# Shaping a nanobody against a bacterial plasmid stabilization protein

The target, a bacterial plasmid stabilization system protein or one domain of it: MAEFEIFFKESVWKDIKKIPKKDLRKILKKIENLSDEPRPPGCEKLTGQERYRLRQGRYRIVYSIQENELTVWIVKISHRKDIYR

The starting binder, a 121-residue nanobody: DVQLVESGGGLVQPGGSLRLSCAASGFTFDVYYMGWFRQAPGKEREFIGSISRDGSKTFYAVSEKGRFTISRDNSKNTLYLQMNSLRPEDTAVYYCAAALVKTRSDNPRYWGQGTLVTVSS

In silico complex, binder last:
């Protein structure tokens, strides 16, 4: 079984600072599961891009998959409210 | 600023015990996996073990052979390493480290400066 290594884009560390601890724990658990299955049930491939999106509560996790390198890059974590605005 | 500061290292005789501490500041301690590594002179840094965010699960490298125990106290932002039955080959600089998620590679975000443990008669 392939196990993917998870990296965070540097800009995401700013996103993480804004997230309440309770929500962050749930988000991080969902991200961890990408290591075993980078395309879990509920993921959406974004149109015209090699990027994927998962939801956790009111948050959206955008990531990319590098199949040849067995890596997942977390690109953005945002609140649905931020997107609506 | 994030800081990880190890303490409790020193000289100990073979067969002895030592408890290392790692004091953390500047980040939300209880959302990170914490781990211990060591580096002996002339060797690569070696993974010892890690502990989950809430302390409920620990993961040890096979090489430690059940002599070491990792724990954490999230109320004190402190990580611990209890080392028993110490041997001369345990002589190394011991480092604590913090990672946001558990991955297949040991690529922690933050590292301490290290504390020296010398096991010698």

The site combined the target's N-terminal loop, a strand from Glu5 to Phe8, and neighbouring helices. Hydrophobic Ile6, Phe8, Trp13, Leu24 and Leu28 lay among basic Lys21, Arg25 and Lys29 and acidic Glu3, Glu5, Glu10 and Glu32.

All structures and outcomes came from comparing computer predictions, and none was measured. Every substitution was in the binder's antigen-binding loops, CDR1 to CDR3, numbered sequentially rather than by an antibody scheme.

## 1. Positions 101 and 102

In CDR3, the first variant changed valine 101 to lysine and lysine 102 to arginine. Val101 had rested against target Ile6, Phe8 and Glu32, while Lys102 had grazed Glu32. Carrying both substitutions, the binder was predicted to be greatly impaired relative to the starting design. It could not be placed reliably, plausibly because a charge had entered a largely hydrophobic contact.

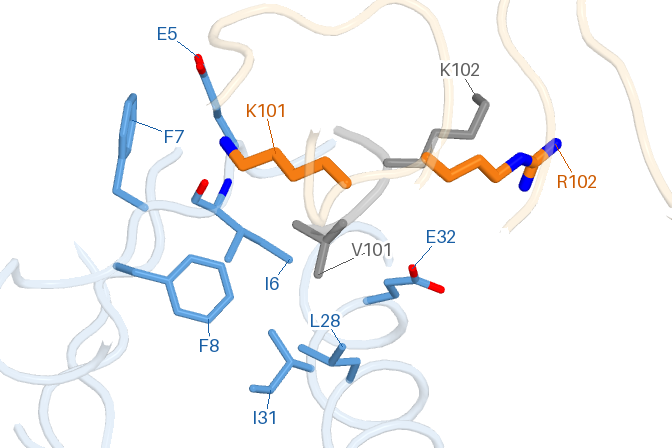
Valine 101 to lysine and lysine 102 to arginine, overlaid on the earlier pose, with old side chains gray, new ones orange, and target residues including Ile6, Phe8 and Glu32 blue. The close-ups each come from a single predicted structure, whose polar contacts are dashed; the discussion ignores those that don't recur across predictions.

## 2. Positions 53 and 104

Arginine 53 to aspartate, in CDR2, accompanied arginine 104 to isoleucine. Arg53 had touched target Leu28 and paired with Glu32; Arg104 had paired with target Glu5 and hydrogen-bonded to the backbone of Glu3 and Leu70. Once these substitutions were made, the modelled binder held the target far more loosely. No dependable pose emerged, and the loss of either salt bridge could have contributed.

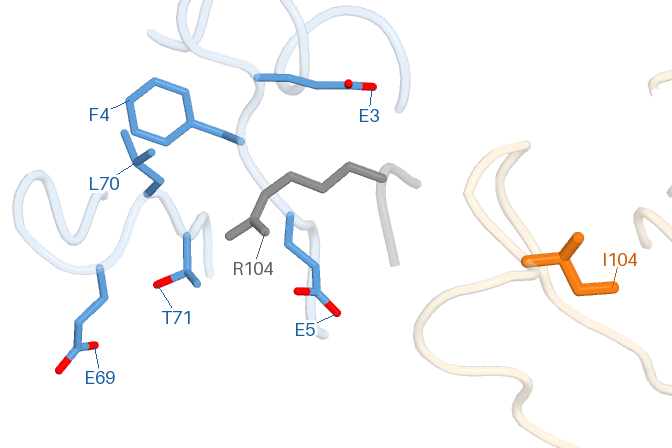
Arginine 104 to isoleucine, overlaid on the earlier pose near target Glu3, Glu5 and Leu70.

## 3. Positions 28, 30 and 53

This variant combined threonine 28 to glutamine, aspartate 30 to tryptophan and arginine 53 to methionine. In CDR1, Thr28 had touched target Lys21 and Asp30 had paired with Lys21 and Arg25; Arg53 had paired with target Glu32. With these changes, the predicted complex seemed much more loosely bound. Its geometry was uncertain, perhaps because salt bridges had been removed from two loops at once.

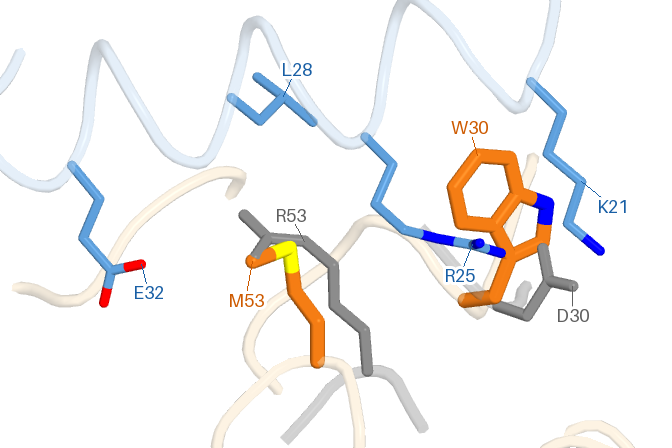
Aspartate 30 to tryptophan and arginine 53 to methionine, with target Lys21, Arg25, Leu28 and Glu32.

## 4. Positions 32 and 102

Tyrosine 32 to phenylalanine came with lysine 102 to proline. Tyr32 had lain against target Trp13, and Lys102 had scarcely reached target Glu32. Carrying this pair, the binder improved in predicted binding and became the best design so far.

Phe32 kept the aromatic contact and Pro102 settled against target Glu32, although Asp30 retained only its salt bridges. Proline restricts the backbone and may have steadied CDR3, but its effect was not separated from removal of the tyrosine hydroxyl.

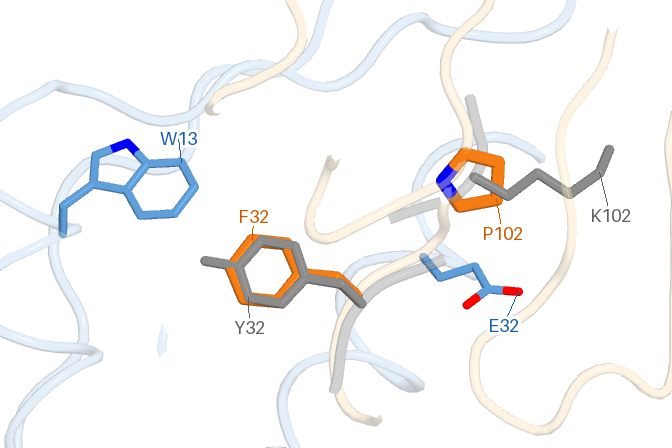
Tyrosine 32 to phenylalanine and lysine 102 to proline, with target Trp13 and Glu32.

## 5. Positions 30 and 31

Next came aspartate 30 to tryptophan and valine 31 to leucine. Asp30 had paired with target Lys21 and Arg25, and Val31 had touched target Lys21 and Leu24. Once altered, the binder was predicted to bind about as before, and the variant was set aside.

Both new side chains lay against target Lys21 and Arg25, and binder Thr28 gained a hydrogen bond to that lysine. Lysine and arginine have long hydrocarbon stems, so packing may have compensated for the lost salt bridges.

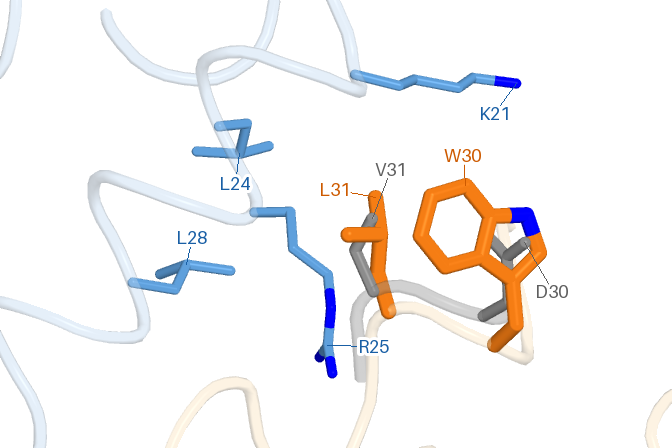
Valine 31 to leucine and aspartate 30 to tryptophan, with target Lys21, Leu24 and Arg25.

## 6. Positions 53, 101 and 109

The substitutions were arginine 53 to histidine, valine 101 to serine and arginine 109 to valine. Arg53 and Val101 had covered target Ile6, Phe8, Leu28 and Glu32 between them; Arg109 had paired with target Glu10 and leaned on Trp13. With all three, the computed complex seemed far more loosely bound. No reliable arrangement was found, possibly because the shorter side chains sacrificed both packing and charge pairing.

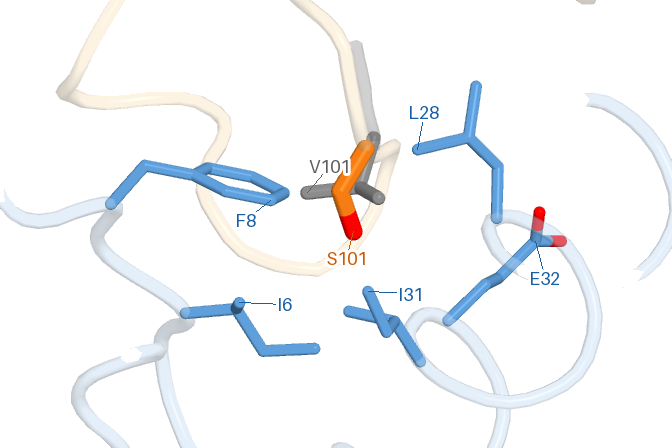
Valine 101 to serine, overlaid on the earlier pose near target Ile6, Phe8 and Glu32.

## 7. Positions 32 and 109

Phenylalanine 32 to tyrosine was combined with arginine 109 to aspartate. Both old residues had touched target Trp13, and Arg109 had also paired with target Glu10. Carrying these changes, the binder was severely impaired in predicted binding. Its placement was unresolved. Since the starting design had accommodated Tyr32, the likelier cause was an acid introduced near target Glu10.

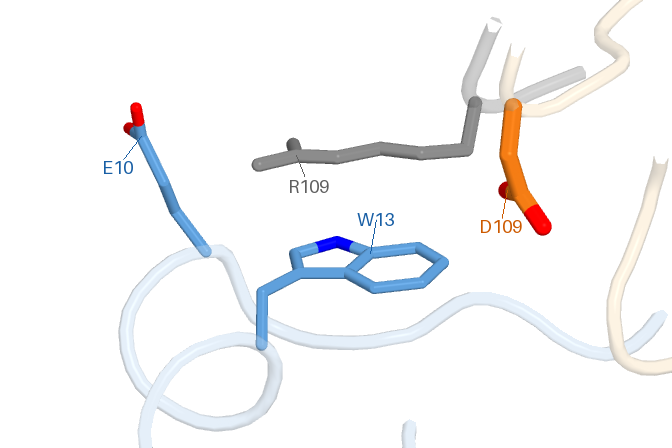
Arginine 109 to aspartate, with target Glu10 and Trp13.

## 8. Positions 30, 31 and 53

Aspartate 30 to tryptophan and valine 31 to leucine returned, joined by arginine 53 to aspartate. The old CDR1 pair had contacted target Lys21, Leu24 and Arg25, and Arg53 had contacted target Leu28 and Glu32. Once all three were introduced, the binder was predicted to bind more tightly, making this the best design so far.

Trp30 and Leu31 packed as in variant 5, while Asp53 formed salt bridges with target Arg25 and Lys29. Only Asp53 distinguished the two variants, so it supplied the gain in this setting, probably by complementing the basic patch. That also cast suspicion on Ile104 in variant 2, although the surrounding residues differed.

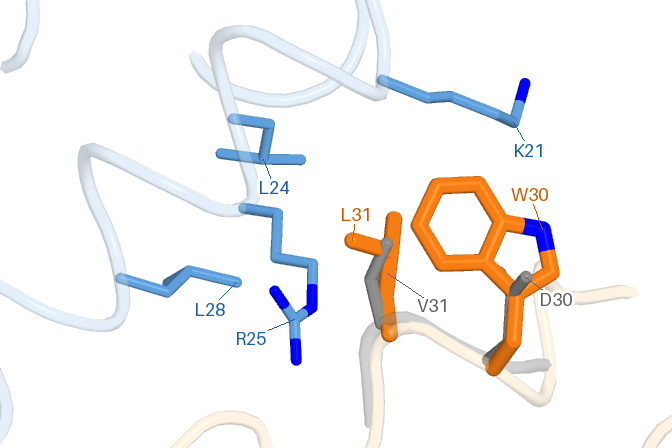
Valine 31 to leucine and aspartate 30 to tryptophan, with target Lys21, Leu24, Arg25 and Leu28.

## 9. Positions 104 and 107

Arginine 104 to lysine accompanied asparagine 107 to methionine. Arg104 had by now paired with target Glu3, while Asn107 had touched target Phe7 and hydrogen-bonded to the Ile6 backbone. With this pair, the modelled complex seemed more loosely bound.

Lys104 only brushed target Glu3 and Glu5, suggesting that charge alone could not replace arginine. Met107 still touched target Phe7 but lost the hydrogen bond, an equally plausible cost.

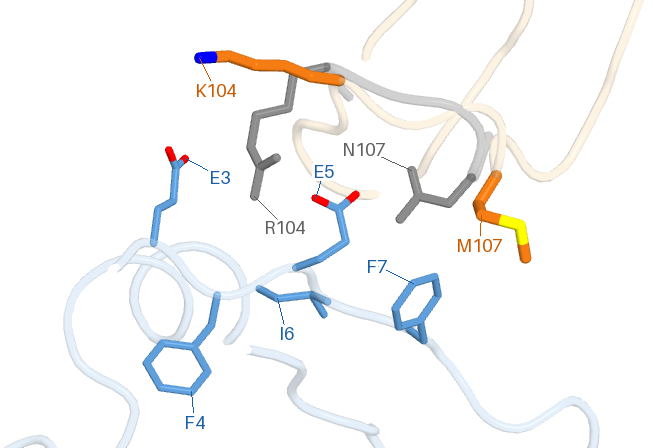
Asparagine 107 to methionine and arginine 104 to lysine, along target Glu3 to Phe7.

## 10. Positions 30 and 110

This variant changed tryptophan 30 to arginine and tyrosine 110 to tryptophan. Trp30 had covered target Lys21 and Arg25, and Tyr110 had grazed target Trp13. Carrying both, the binder was predicted to be greatly impaired. Trp110 remained marginal, whereas Arg30 sat close to target Arg25, making repulsion between like charges the likelier explanation.

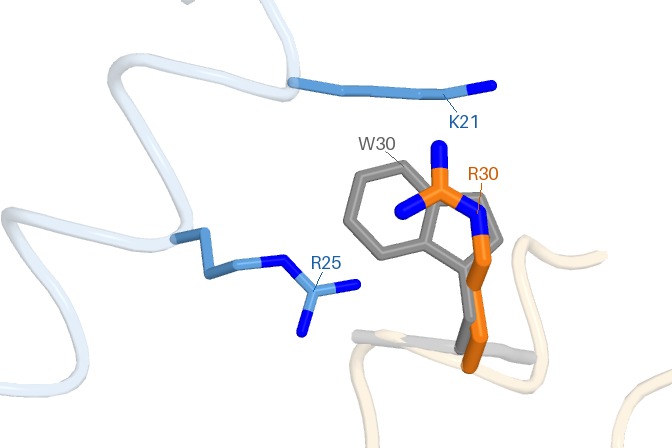
Tryptophan 30 to arginine, with target Lys21 and Arg25.

## 11. Positions 28 and 31

Threonine 28 to aspartate came with leucine 31 to valine. Both old residues had touched target Lys21, and Leu31 had also reached target Arg25. Once these were substituted, the binder was expected to bind far more loosely.

Asp28 gained a salt bridge to target Lys21, but Val31 contacted only target Leu24. The new charge pair may have been worth less than the packing that leucine had provided.

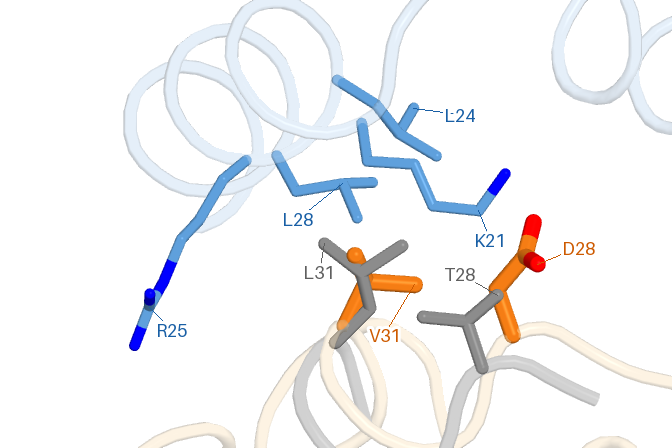
Leucine 31 to valine and threonine 28 to aspartate, with target Lys21, Leu24 and Arg25.

## 12. Positions 33 and 101

The substitutions were tyrosine 33 to histidine and valine 101 to phenylalanine. Tyr33 had hydrogen-bonded to target Lys29 and Glu32; Val101 had rested on target Ile6, Phe8 and Glu32. With both, the predicted complex seemed more loosely bound.

Phe101 additionally reached target Leu28 and Ile31, His33 lost the hydrogen bonds, and binder Leu31 traded target Lys21 for Leu24. Either the lost bonds or crowding by the larger ring may have outweighed the wider contact.

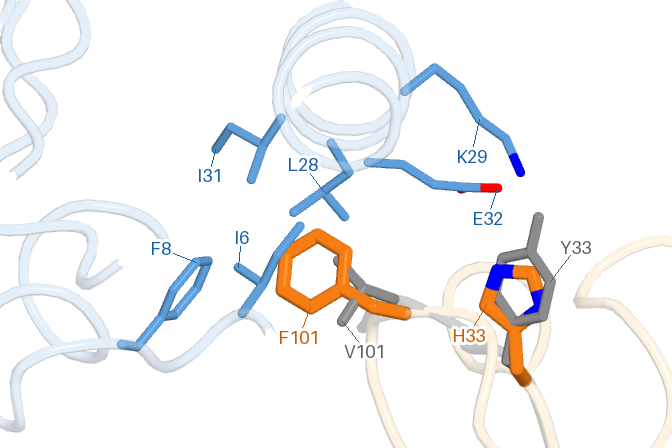
Valine 101 to phenylalanine and tyrosine 33 to histidine, with target Ile6, Phe8, Lys29 and Glu32.

## 13. Positions 28 and 102

Threonine 28 to asparagine accompanied proline 102 to arginine. The old residues had touched target Lys21 and Glu32, respectively. Carrying this pair, the binder suffered a large loss in computed binding.

Asn28 made no lasting contact, and Arg102 hardly met target Glu32 despite its opposite charge. Binder Leu31 shifted from target Lys21 and Arg25 to Leu28, suggesting that the loops had been reseated.

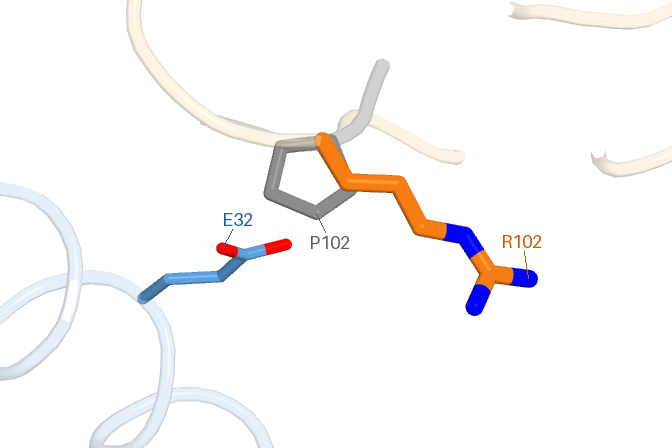
Proline 102 to arginine, with target Glu32.

## 14. Positions 30 and 109

Next came tryptophan 30 to aspartate and arginine 109 to tyrosine. Trp30 had lain on target Lys21 and Arg25, and Arg109 had engaged target Glu10 and Trp13. Once changed, the binder was predicted to bind much more loosely. It had no trustworthy pose, as with the earlier replacements of Arg109. This implicated the arginine, although losing Trp30 may also have mattered.

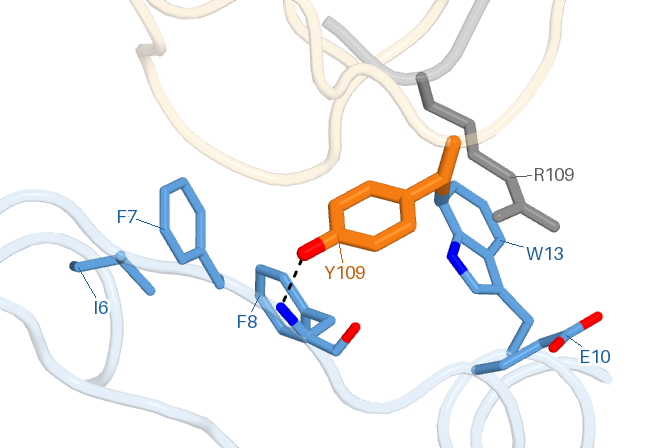
Arginine 109 to tyrosine, with target Phe8, Glu10 and Trp13.

## 15. Positions 31 and 32

Leucine 31 to valine was paired with phenylalanine 32 to isoleucine. Leu31 had touched target Lys21 and Arg25, and Phe32 had met target Trp13. With these substitutions, the modelled complex seemed far more loosely bound. Its contacts could not be assigned, but reduced reach and the loss of aromatic packing were both possible causes.

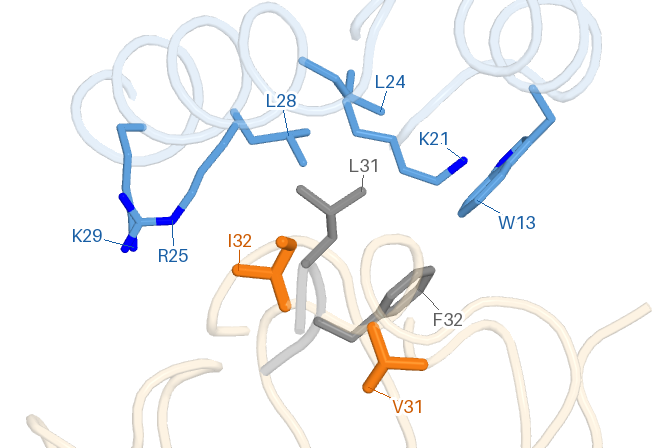
Leucine 31 to valine and phenylalanine 32 to isoleucine, overlaid on the earlier pose near target Trp13, Lys21 and Arg25.

## 16. Positions 33 and 52

This variant changed tyrosine 33 to alanine and serine 52 to asparagine. Tyr33 had hydrogen-bonded to target Lys29 and Glu32, while Ser52 had lacked a steady partner. Carrying both, the binder improved in predicted binding and became the best design so far.

Ala33 made no persistent contact and Asn52 only skimmed target Lys29 and Glu32, so local contacts did not explain the gain. Elsewhere, binder Leu100 reached target Ile16, and Arg104 gained a salt bridge and a backbone hydrogen bond with target Glu5. CDR3 may have found room to settle.

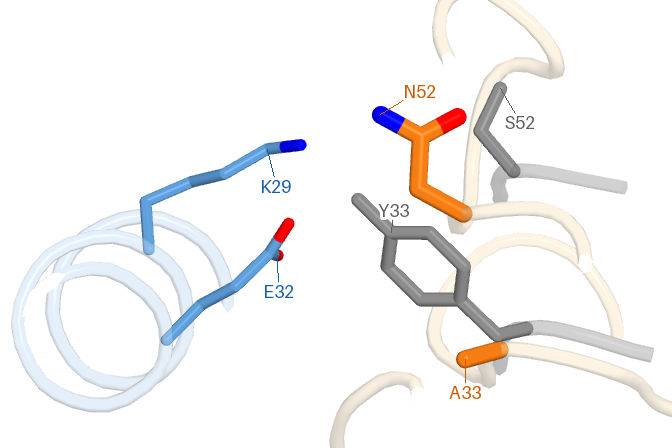
Tyrosine 33 to alanine and serine 52 to asparagine, with target Lys29 and Glu32.

## 17. Positions 52, 103 and 104

Asparagine 52 to serine joined threonine 103 to serine and arginine 104 to aspartate. Asn52 had skimmed target Lys29 and Glu32, and Thr103 and Arg104 had bonded to target Glu5, the arginine also reaching the Ala2 backbone. Once these changes were made, the binder was expected to bind far more loosely.

Ser52 and Asp104 lacked steady contacts, Ser103 merely grazed target Glu5, and Leu100 lost target Ile16. The target's acidic N-terminal region probably disfavored the aspartate.

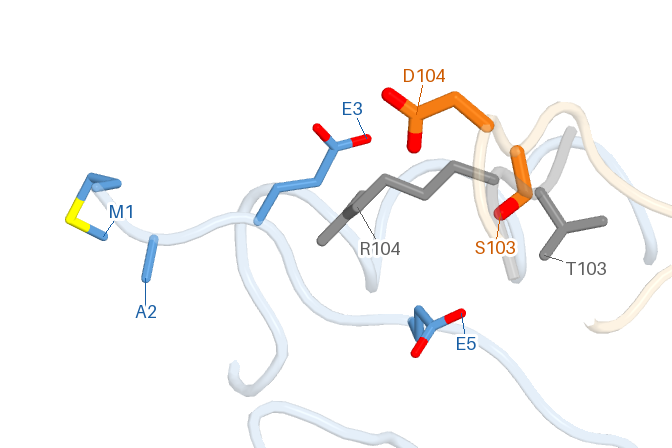
Arginine 104 to aspartate and threonine 103 to serine, with target Ala2, Glu3 and Glu5.

## 18. Positions 31 and 105

Leucine 31 to tyrosine came with serine 105 to arginine. Leu31 had by now rested on target Leu24 and Arg25, and Ser105 had hydrogen-bonded to target Glu5. With both, the computed complex seemed much more loosely bound.

Tyr31 touched target Lys21 and Leu24, Arg105 bonded to the target backbone at Glu69 and Leu70, and Asn107 engaged target Glu5. However, Thr28 lost target Lys21, and Arg104 lost its salt bridge. The larger side chains may have displaced better interactions than they created.

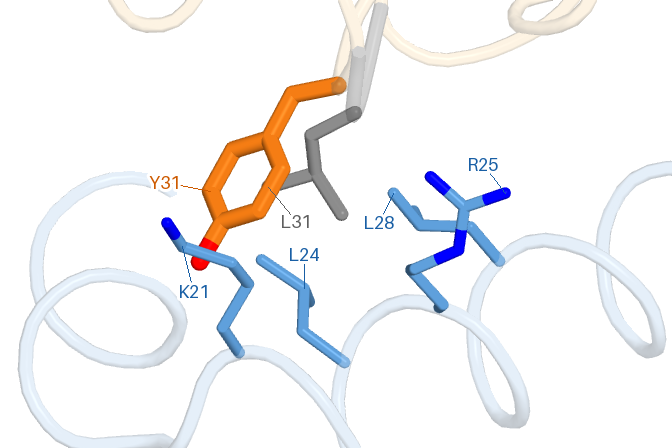
Leucine 31 to tyrosine, with target Lys21, Leu24 and Arg25.

## 19. Positions 30 and 31

Tryptophan 30 to glutamate accompanied leucine 31 to glutamate. Together, the old residues had covered target Lys21, Leu24 and Arg25. Carrying the two acids, the binder was greatly impaired in predicted binding.

Neither formed a salt bridge: Glu30 found no stable partner, and Glu31 simply lay against target Lys21. Ser105 gained target Phe7, but Thr28 lost target Lys21 and Asp53 lost target Arg25. Opposite charge apparently could not replace packing here.

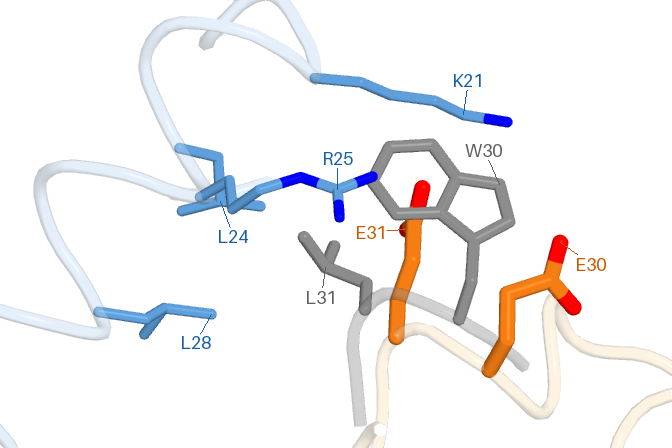
Leucine 31 to glutamate and tryptophan 30 to glutamate, with target Lys21, Leu24 and Arg25.

## The resulting design and the target's preferences

Variant 16 was the best overall: DVQLVESGGGLVQPGGSLRLSCAASGFTFWLFAMGWFRQAPGKEREFIGSINDDGSKTFYAVSEKGRFTISRDNSKNTLYLQMNSLRPEDTAVYYCAAALVPTRSDNPRYWGQGTLVTVSS

It carried Trp30, Leu31, Phe32, Ala33, Asn52, Asp53 and Pro102. Its interface was confidently modelled, and its predicted binding was far better than that of the starting design.

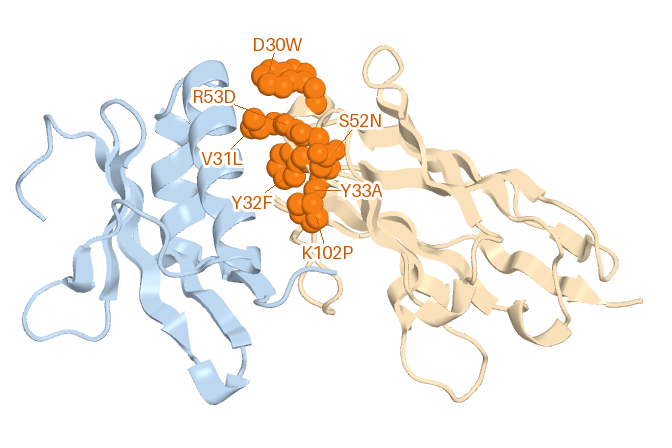
The final complex, with the target pale blue, the binder pale orange and side chains differing from the start as orange spheres.

Along the target's basic helix, the predictions favored binder Trp30 and Leu31 for packing, Thr28 for a hydrogen bond to target Lys21, and an acid at position 53 for target Arg25 and Lys29. Over the hydrophobic centre, they favored aromatic Phe32 against target Trp13 and aliphatic Leu100 and Val101 around target Phe8, followed by Pro102. A small Ala33 was favored together with Asn52. At the acidic edge, Thr103, Arg104 and Ser105 engaged target Glu5, while Arg109 spanned target Glu10 and Trp13.

The predictions disfavored variants that replaced either of those arginines, put a positive charge at position 30 or acids at both 30 and 31, or made position 101 polar or bulky. Because substitutions came in groups, most of these preferences remained inferences.